# A minibinder for bacterial peptidyl-tRNA hydrolase

The target, bacterial peptidyl-tRNA hydrolase: MEETDRSAPKQVIVMRRDLGMRRGKEIAQGAHASMIWLALRIRQPGYTFAEAERRWLDGSFTKVCVRVESEAGRTEFHGVPTPTCCAVGPDYPERIDPITGHLKLL

The starting binder, 78 residues long: GYVRIYLFAYNDDDDDDESIAMFVEVPADEASPRGVIEQFAEMFNEMKEENKDDPEMVEILEKMFEDFIDMFEEDEEQ

A model of the two together, with the target as the first chain:
Amino acid sequence: MEETDRSAPKQVIVMRRDLGMRRGKEIAQGAHASMIWLALRIRQPGYTFAEAERRWLDGSFTKVCVRVESEAGRTEFHGVPTPTCCAVGPDYPERIDPITGHLKLL
Amino acid sequence: GYVRIYLFAYNDDDDDDESIAMFVEVPADEASPRGVIEQFAEMFNEMKEENKDDPEMVEILEKMFEDFIDMFEEDEEQ
């Protein structure tokens, strides 16, 4: 099914599961990732939104959470900032799916 | 056009409230896990060069990048 031209925008949150985060911590990390694009945007004087971003904010507000697991990437370094998650978009599925469409749902 | 990817990194050691957020823009015709990794690699390399006289910062940047590429490498589980 080709959803790309008429599909609602979405945001995809990619969460690391290899870190063993407890559920509450995962939720907090996802919340940070989902919000950070907006927080950074509105701090700029005269900020604007792309069409997909406006539609997402005004409409579905859809978030899809997916997971990644890696055999190699665990860090045990105390005091080192550790990537925990990222957010892709908000944007149209046709632009996001090539990046994350193969990942399993969280 | 471009797709934006926002990375969130968290430090829950002595400063539980420190977080780092950064983003890249990946050309839509290069949107793929590899394309994302390439854009972040360029950003981290530039940051490492800017901080080359601070070995602690370079080490931090290297570790962050290693963790990040694990997020976008293919599932390698056998």

The binder's first strand paired with the target's backbone from Thr82 to Gly89. On one face, binder Tyr6, Phe8 and Tyr10 met the target helix spanning Lys25 to Leu40. On the other, the strand and the binder's second helix covered target Pro81, Pro83 and Cys86, with Arg16 and Ile99 nearby.

All structures and effects on binding were computed, not measured. Each candidate carried binder mutations and was compared with its parent, the best design up to that point.

## 1. Phe8Ile + Ile60Thr

What Phe8Ile + Ile60Thr produced was tighter predicted binding. On the pairing strand, Ile8 kept contact with target His32 and Cys85, exchanged Gln29 for Ala33, and added a backbone hydrogen bond to Thr84. Binder Ser19 now hydrogen-bonded to Gln29, while Thr60, in the second helix, largely withdrew from target Pro81. A compact, β-branched residue may suit position 8 better than a ring, although the mutations were not separated. This candidate became the parent.

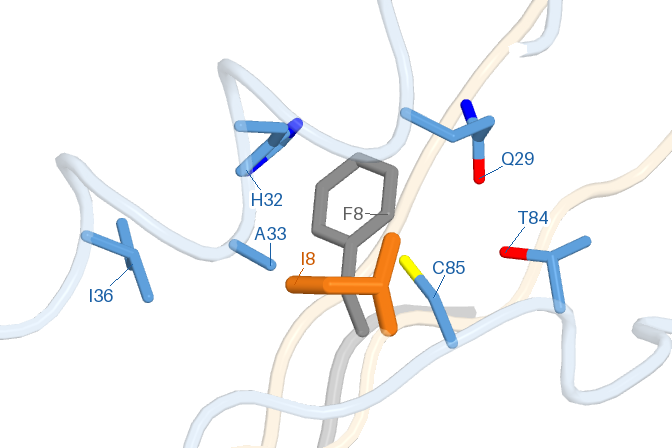
Phe8Ile beside target Gln29, His32, Ala33 and Cys85, with the old side chain gray, the new one orange and target residues blue. In every panel, a dashed line is a polar contact in that particular model; the discussion ignores those that don't recur across predictions.

## 2. Arg4Lys + Tyr6Phe + Ala9Gly + Asp12Asn

Arg4Lys + Tyr6Phe + Ala9Gly + Asp12Asn left the modelled hold on the target looser. Lys4 still placed a positive charge near target Arg41, and Phe6 preserved the packing against Ile36, Trp37 and Leu40. Gly9, however, lost target Pro81, and Asn12, in the following loop, lost Phe77. Those losses, together with glycine's flexibility within a strand, may explain the decline. The parent was retained.

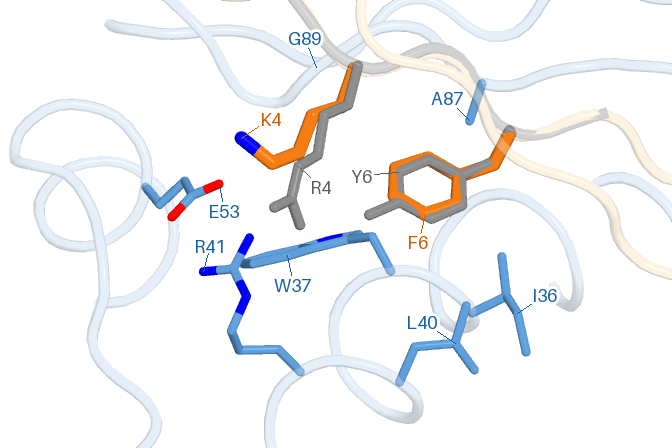
Tyr6Phe and Arg4Lys near target Ile36, Trp37, Leu40 and Arg41.

## 3. Tyr6Val + Ala31Phe

In silico, the affinity of Tyr6Val + Ala31Phe declined relative to the parent. Val6 kept the backbone bond to target Ala87 but no longer reached Ile36, Trp37 or Leu40. Phe31 spread from its loop over target Val88, Arg95, Ile96 and Ile99, while binder Val3 lost Ile99. The added surface apparently failed to replace the tyrosine's hydrophobic cover, and neither mutation was kept.

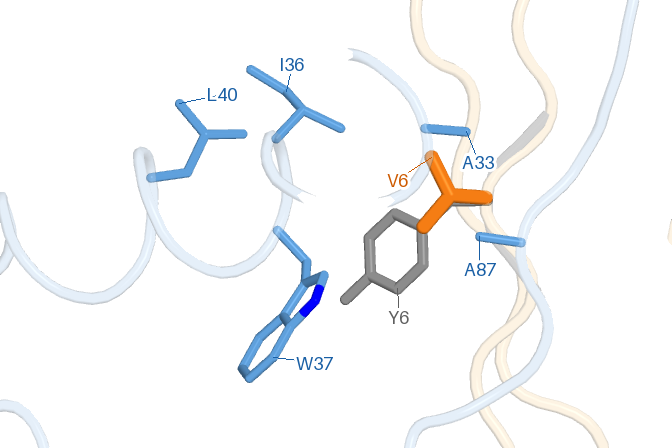
Tyr6Val facing target Ile36, Trp37 and Leu40.

## 4. Tyr6Met + Ile8Tyr + Ala9Val + Asn11Met

Tyr6Met + Ile8Tyr + Ala9Val + Asn11Met produced weaker predicted binding. Met6 reached target Ile36 and Trp37 but not Leu40. Tyr8 returned to Gln29 at the expense of packing on Ala33 and Cys85, and binder Ser19 lost its bond to Gln29. Val9 broadened its contact to target Thr82 and Pro83, while Met11 stayed against Pro81. The result was consistent with a ring fitting poorly at position 8, without proving it. The parent stood.

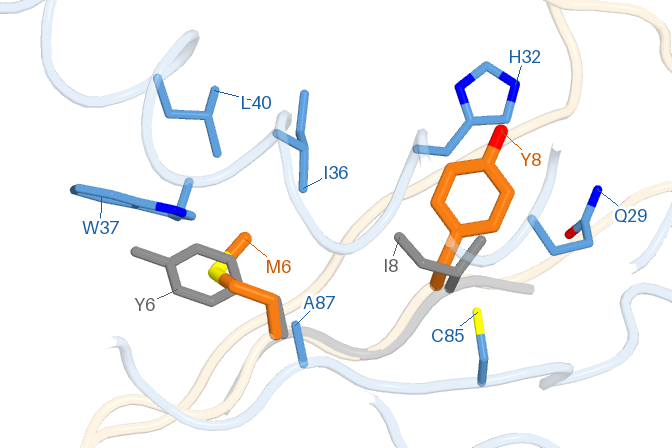
Ile8Tyr and Tyr6Met beside target Gln29, His32, Ile36 and Trp37.

## 5. Tyr2Arg + Arg4Gln

Tyr2Arg + Arg4Gln left the computed hold as it was. Both positions, at the start of the first strand, kept their backbone bonds, to target Arg95 and Gly89 respectively. Gln4 removed a like-charge pairing with target Arg41, to no evident benefit. Main-chain bonding probably mattered more here than side-chain identity. Neither mutation was adopted.

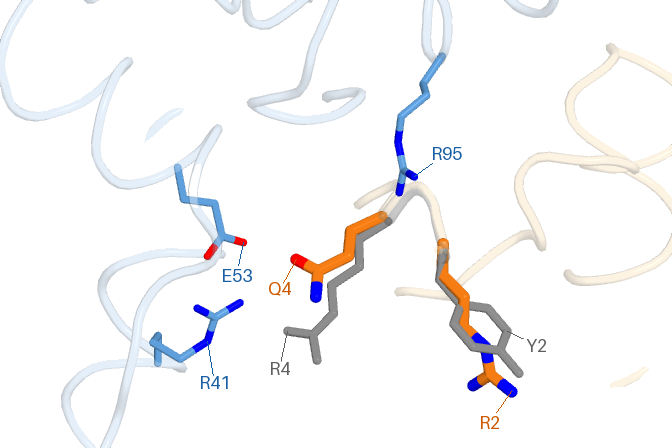
Arg4Gln and Tyr2Arg near target Arg41, Glu53 and Arg95.

## 6. Asn11Asp + Asp67Glu

In silico, the affinity of Asn11Asp + Asp67Glu was on par with the parent's. Asp11 rested on target Pro81 as asparagine had. In the second helix, Glu67 preserved the salt bridge to target Arg16 and the contact with Pro83, adding a hydrogen bond to Thr75. Such an extra polar contact may merely replace one with water. The parent was unchanged.

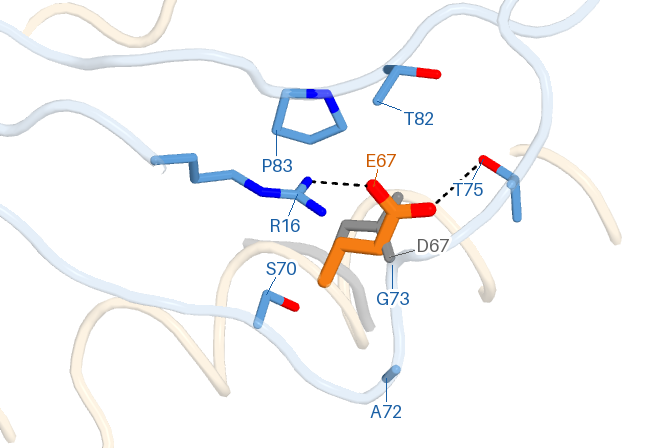
Asp67Glu among target Arg16, Thr75 and Pro83.

## 7. Phe23Tyr + Ala31Val

What Phe23Tyr + Ala31Val produced was essentially unaltered predicted binding. Position 23, on the second strand, had no stable target contact with either ring. Val31 added target Pro98 to its contact with Ile99, but binder Val3 lost Ile99, as in candidate 3. Enlarging residue 31 thus seemed to redistribute the packing. The pair was set aside.

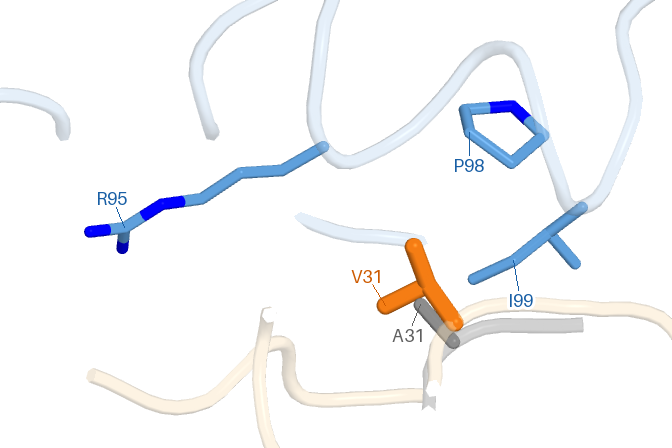
Ala31Val beside target Arg95, Pro98 and Ile99.

## 8. Tyr10His + Ala28Val + Glu77Arg

Tyr10His + Ala28Val + Glu77Arg left the modelled hold tighter. At the end of the first strand, His10 gave up packing on target Lys25, kept Gln29 and Phe77, and gained a hydrogen bond to Gln29. Val28 extended from its loop to rest against target Arg95, which alanine had only grazed. Arg77, in the binder's tail, made no lasting contact. The hydrogen bond and the added packing were both plausible contributors, and all three mutations entered the new parent.

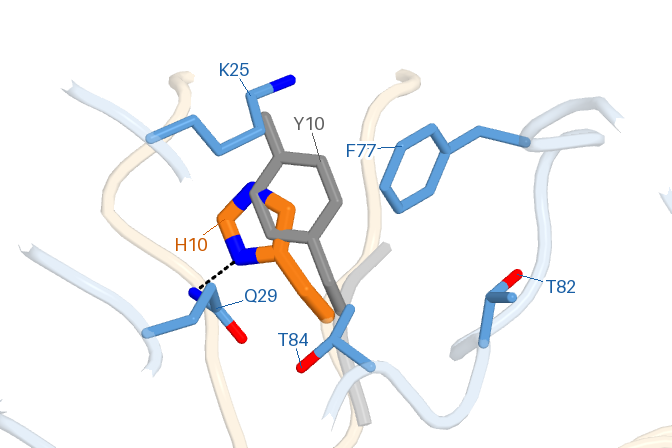
Tyr10His among target Lys25, Gln29 and Phe77.

## 9. His10Ser + Asn11Asp

In silico, His10Ser + Asn11Asp matched the parent's affinity. Ser10 lost target Gln29 and Phe77 but hydrogen-bonded to Lys25, keeping the backbone bond to Thr82. Asp11, like asparagine, only skimmed the target loop around Gly79. One polar partner apparently substituted for another, so position 10 did not seem to need a ring. The parent remained in place.

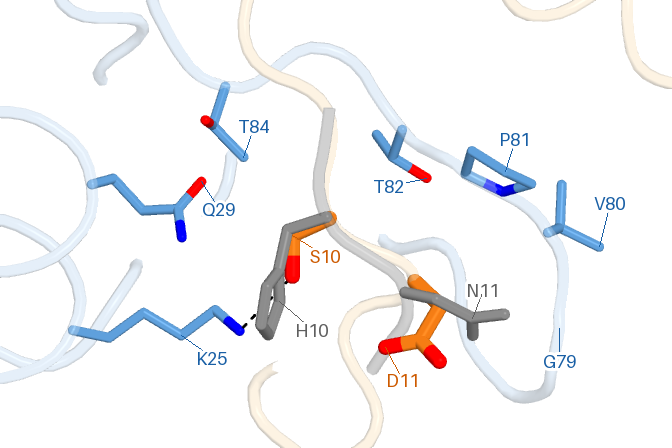
His10Ser and Asn11Asp near target Lys25, Gln29, Gly79 and Pro81.

## 10. His10Ser + Asp67Gln + Glu76Val

His10Ser + Asp67Gln + Glu76Val produced no clear change in predicted binding. Ser10 again bonded to target Lys25. Gln67 replaced salt bridges to target Arg16 and Arg74 with a hydrogen bond to Arg16, suggesting that charge was dispensable there. Val76, in the binder's tail, stayed clear of the target, although neighboring Asp75 engaged target His102. Nothing was carried forward.

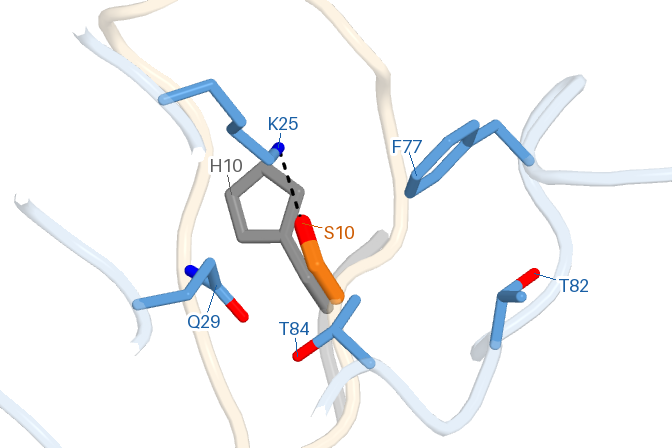
His10Ser beside target Lys25, Gln29 and Thr82.

## 11. Tyr2Val + Arg4His + His10Ser + Ile20Met

Tyr2Val + Arg4His + His10Ser + Ile20Met left the computed hold about the same. Val2 lost the backbone bond to target Arg95, while His4 kept the one to Gly89 and relieved the like-charge pairing with Arg41. Ser10 bonded to target Lys25, and the adjoining binder loop gained backbone bonds to Gly79 and Lys25. Met20, on the second strand, settled against target Pro81. Gains and losses may have cancelled, and the parent stood.

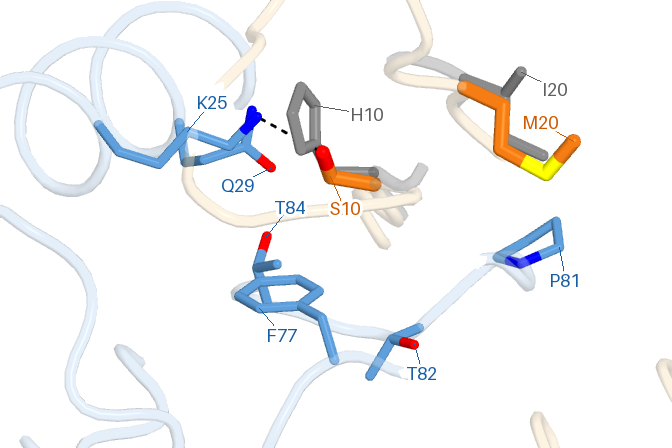
His10Ser and Ile20Met near target Lys25, Phe77 and Pro81.

## 12. Tyr2Val + Asp70Ser

In silico, the affinity of Tyr2Val + Asp70Ser was level with the parent's. This time Val2 retained the backbone bond to target Arg95. Binder Ser70, in the second helix, lost aspartate's salt bridge to target Arg74, which therefore appeared to contribute little. Neither mutation was kept.

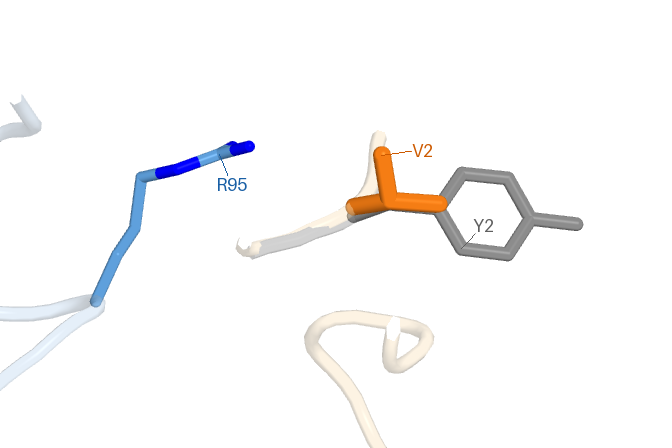
Tyr2Val beside target Arg95.

## 13. His10Ser + Asp16Asn + Lys63Arg + Asp67Gln

What His10Ser + Asp16Asn + Lys63Arg + Asp67Gln produced was tighter predicted binding. Arg63, in the second helix, formed a salt bridge with target Glu76, whereas lysine had scarcely met the target. Gln67 hydrogen-bonded to target Arg16 and lay against Gly73 and Pro83. Ser10 bonded to target Lys25, and the adjoining loop made backbone bonds to Gly79 and Lys25, although binder Ile8, Ala9 and Asp12 shed some packing.

His10Ser and Asp67Gln had brought no gain in candidate 10, which pointed toward the new salt bridge. Still, an indirect effect of Asn16, a loop residue without steady target contact, could not be excluded. This candidate became the parent.

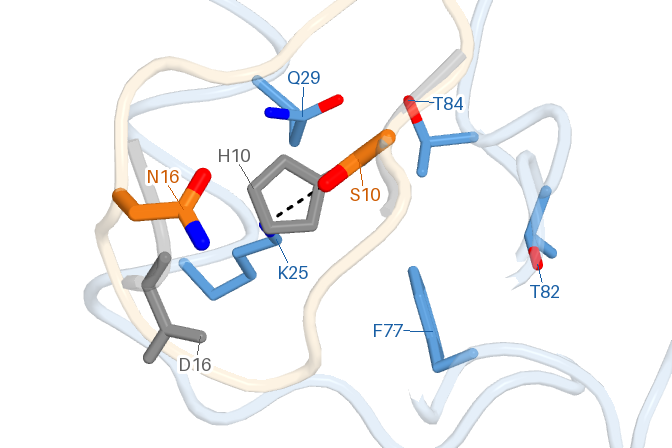
His10Ser and Asp16Asn, shown with target Lys25, Gln29 and Phe77.

## 14. Glu18Ile + Ala21Leu

Glu18Ile + Ala21Leu left the modelled hold looser. Ile18 reached from its loop to target His32, and Leu21, on the second strand, added target Leu40 to its contact with Ile36. Between them, binder Ser19 lost both its bond to Gln29 and its contact with His32. The added bulk may have shifted this segment against the target helix. The parent was retained.

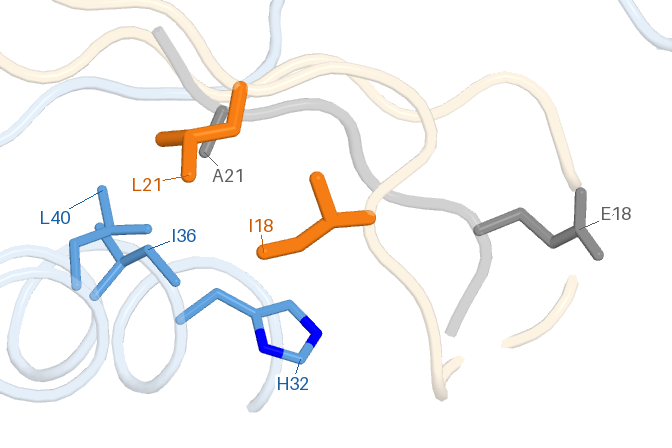
Ala21Leu and Glu18Ile against target His32, Ile36 and Leu40.

## 15. Asp15Arg + Glu18Ile + Asp29Glu

In silico, Asp15Arg + Glu18Ile + Asp29Glu bound about as well as the parent. None of the new loop side chains held a steady target contact, and Asp15 had only brushed target Arg22, Gly24 and Lys25. Binder Ile8 regained target His32. The tolerance of Ile18 here cast suspicion on Leu21 in the preceding candidate. The parent was unchanged.

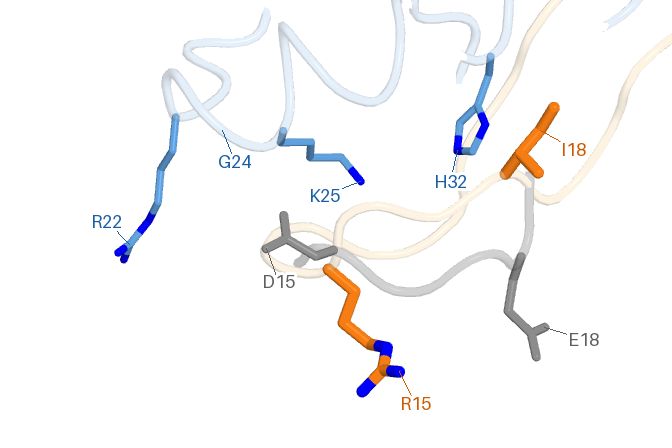
Asp15Arg and Glu18Ile, shown with target Arg22, Lys25 and His32.

## 16. Ala21Leu + Asp29Glu + Asp70Ser

Ala21Leu + Asp29Glu + Asp70Ser produced weaker predicted binding. Leu21 touched target Ile36 as alanine had, and Glu29 made no stable contact. Position 70 lost its hydrogen bond to target Ser70, and binder Phe68 lost target Cys86. Asp29Glu and Asp70Ser had each been tolerated in other combinations, making Leu21 the likeliest cause, though its own contacts did not show why. The mutations were dropped.

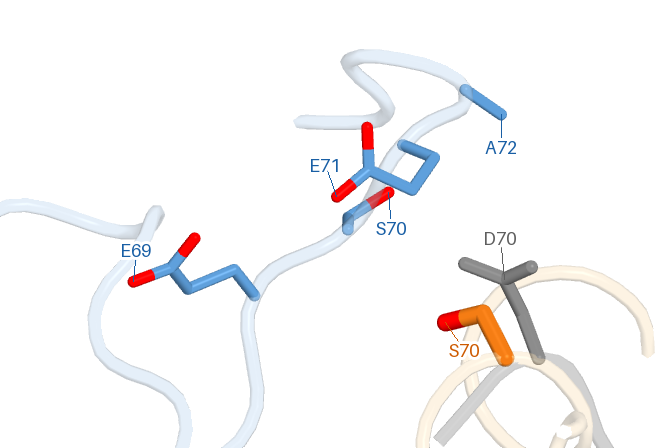
Asp70Ser near target Glu69, Ser70, Glu71 and Ala72.

## 17. Val3Ile + Asn16Asp + Gln67Asp + Arg77Asp

Val3Ile + Asn16Asp + Gln67Asp + Arg77Asp left the computed hold looser. On the first strand, Ile3 extended its contacts to target Val88, Asp91 and Ile96. Asp67 restored the salt bridge to target Arg16 but lost Gly73, and binder Phe68 came away from target Pro83 and Cys86. Asp16 and Asp77 had no steady target contacts. Disturbed helix packing or the added negative charge could have been responsible. The parent stood.

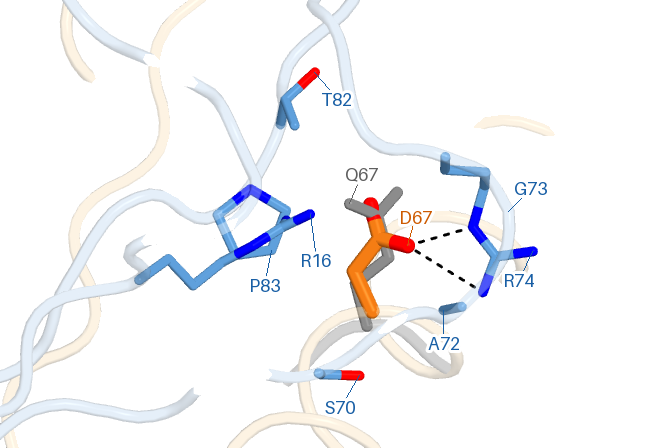
Gln67Asp among target Arg16, Gly73 and Pro83.

## The resulting design

Candidate 13 was the best overall, with a confidently modelled interface and predicted binding far better than the start's. It carried Phe8Ile + Tyr10Ser + Asp16Asn + Ala28Val + Ile60Thr + Lys63Arg + Asp67Gln + Glu77Arg.

Its sequence: GYVRIYLIASNDDDDNDESIAMFVEVPVDEASPRGVIEQFAEMFNEMKEENKDDPEMVETLERMFEQFIDMFEEDERQ

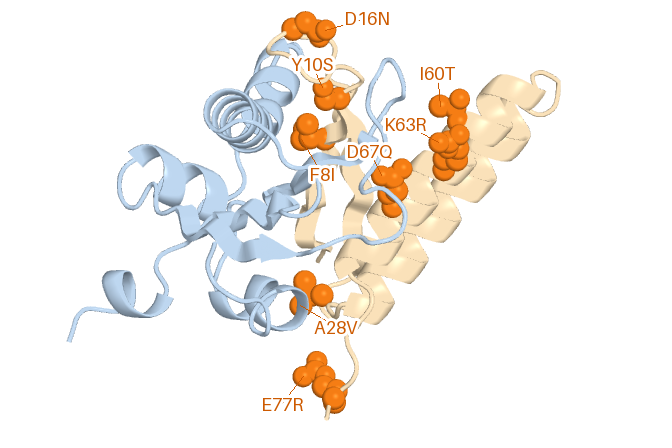
The final complex, with the target pale blue, the binder pale orange and side chains that differ from the start as orange spheres.

## What the predictions favored

The predictions favored a strand paired with target Thr82 to Gly89 through the backbone of binder positions 4, 6, 8 and 10. They preferred tyrosine at 6 over target Ile36 and Trp37, a compact branched residue at 8 against Ala33 and Cys85, and a polar residue at 10 able to bond to Lys25 or Gln29. Binder Ile5, Phe68, Met71 and Phe72, never varied, supplied hydrophobic cover around target Cys86.

At the margins, the better-scoring designs had valine at 28 against target Arg95, arginine at 63 reaching target Glu76, and a hydrogen-bonding partner at 67 for target Arg16, which needed no charge. Positions 2 and 4 tolerated varied side chains.

Because mutations always came in groups, these assignments remained inferences. With that reservation, the predictions argued against replacing Tyr6, restoring a ring at 8, placing glycine at 9 or enlarging Ala21 to leucine, and against adding bulk where it displaced a neighbor's contacts.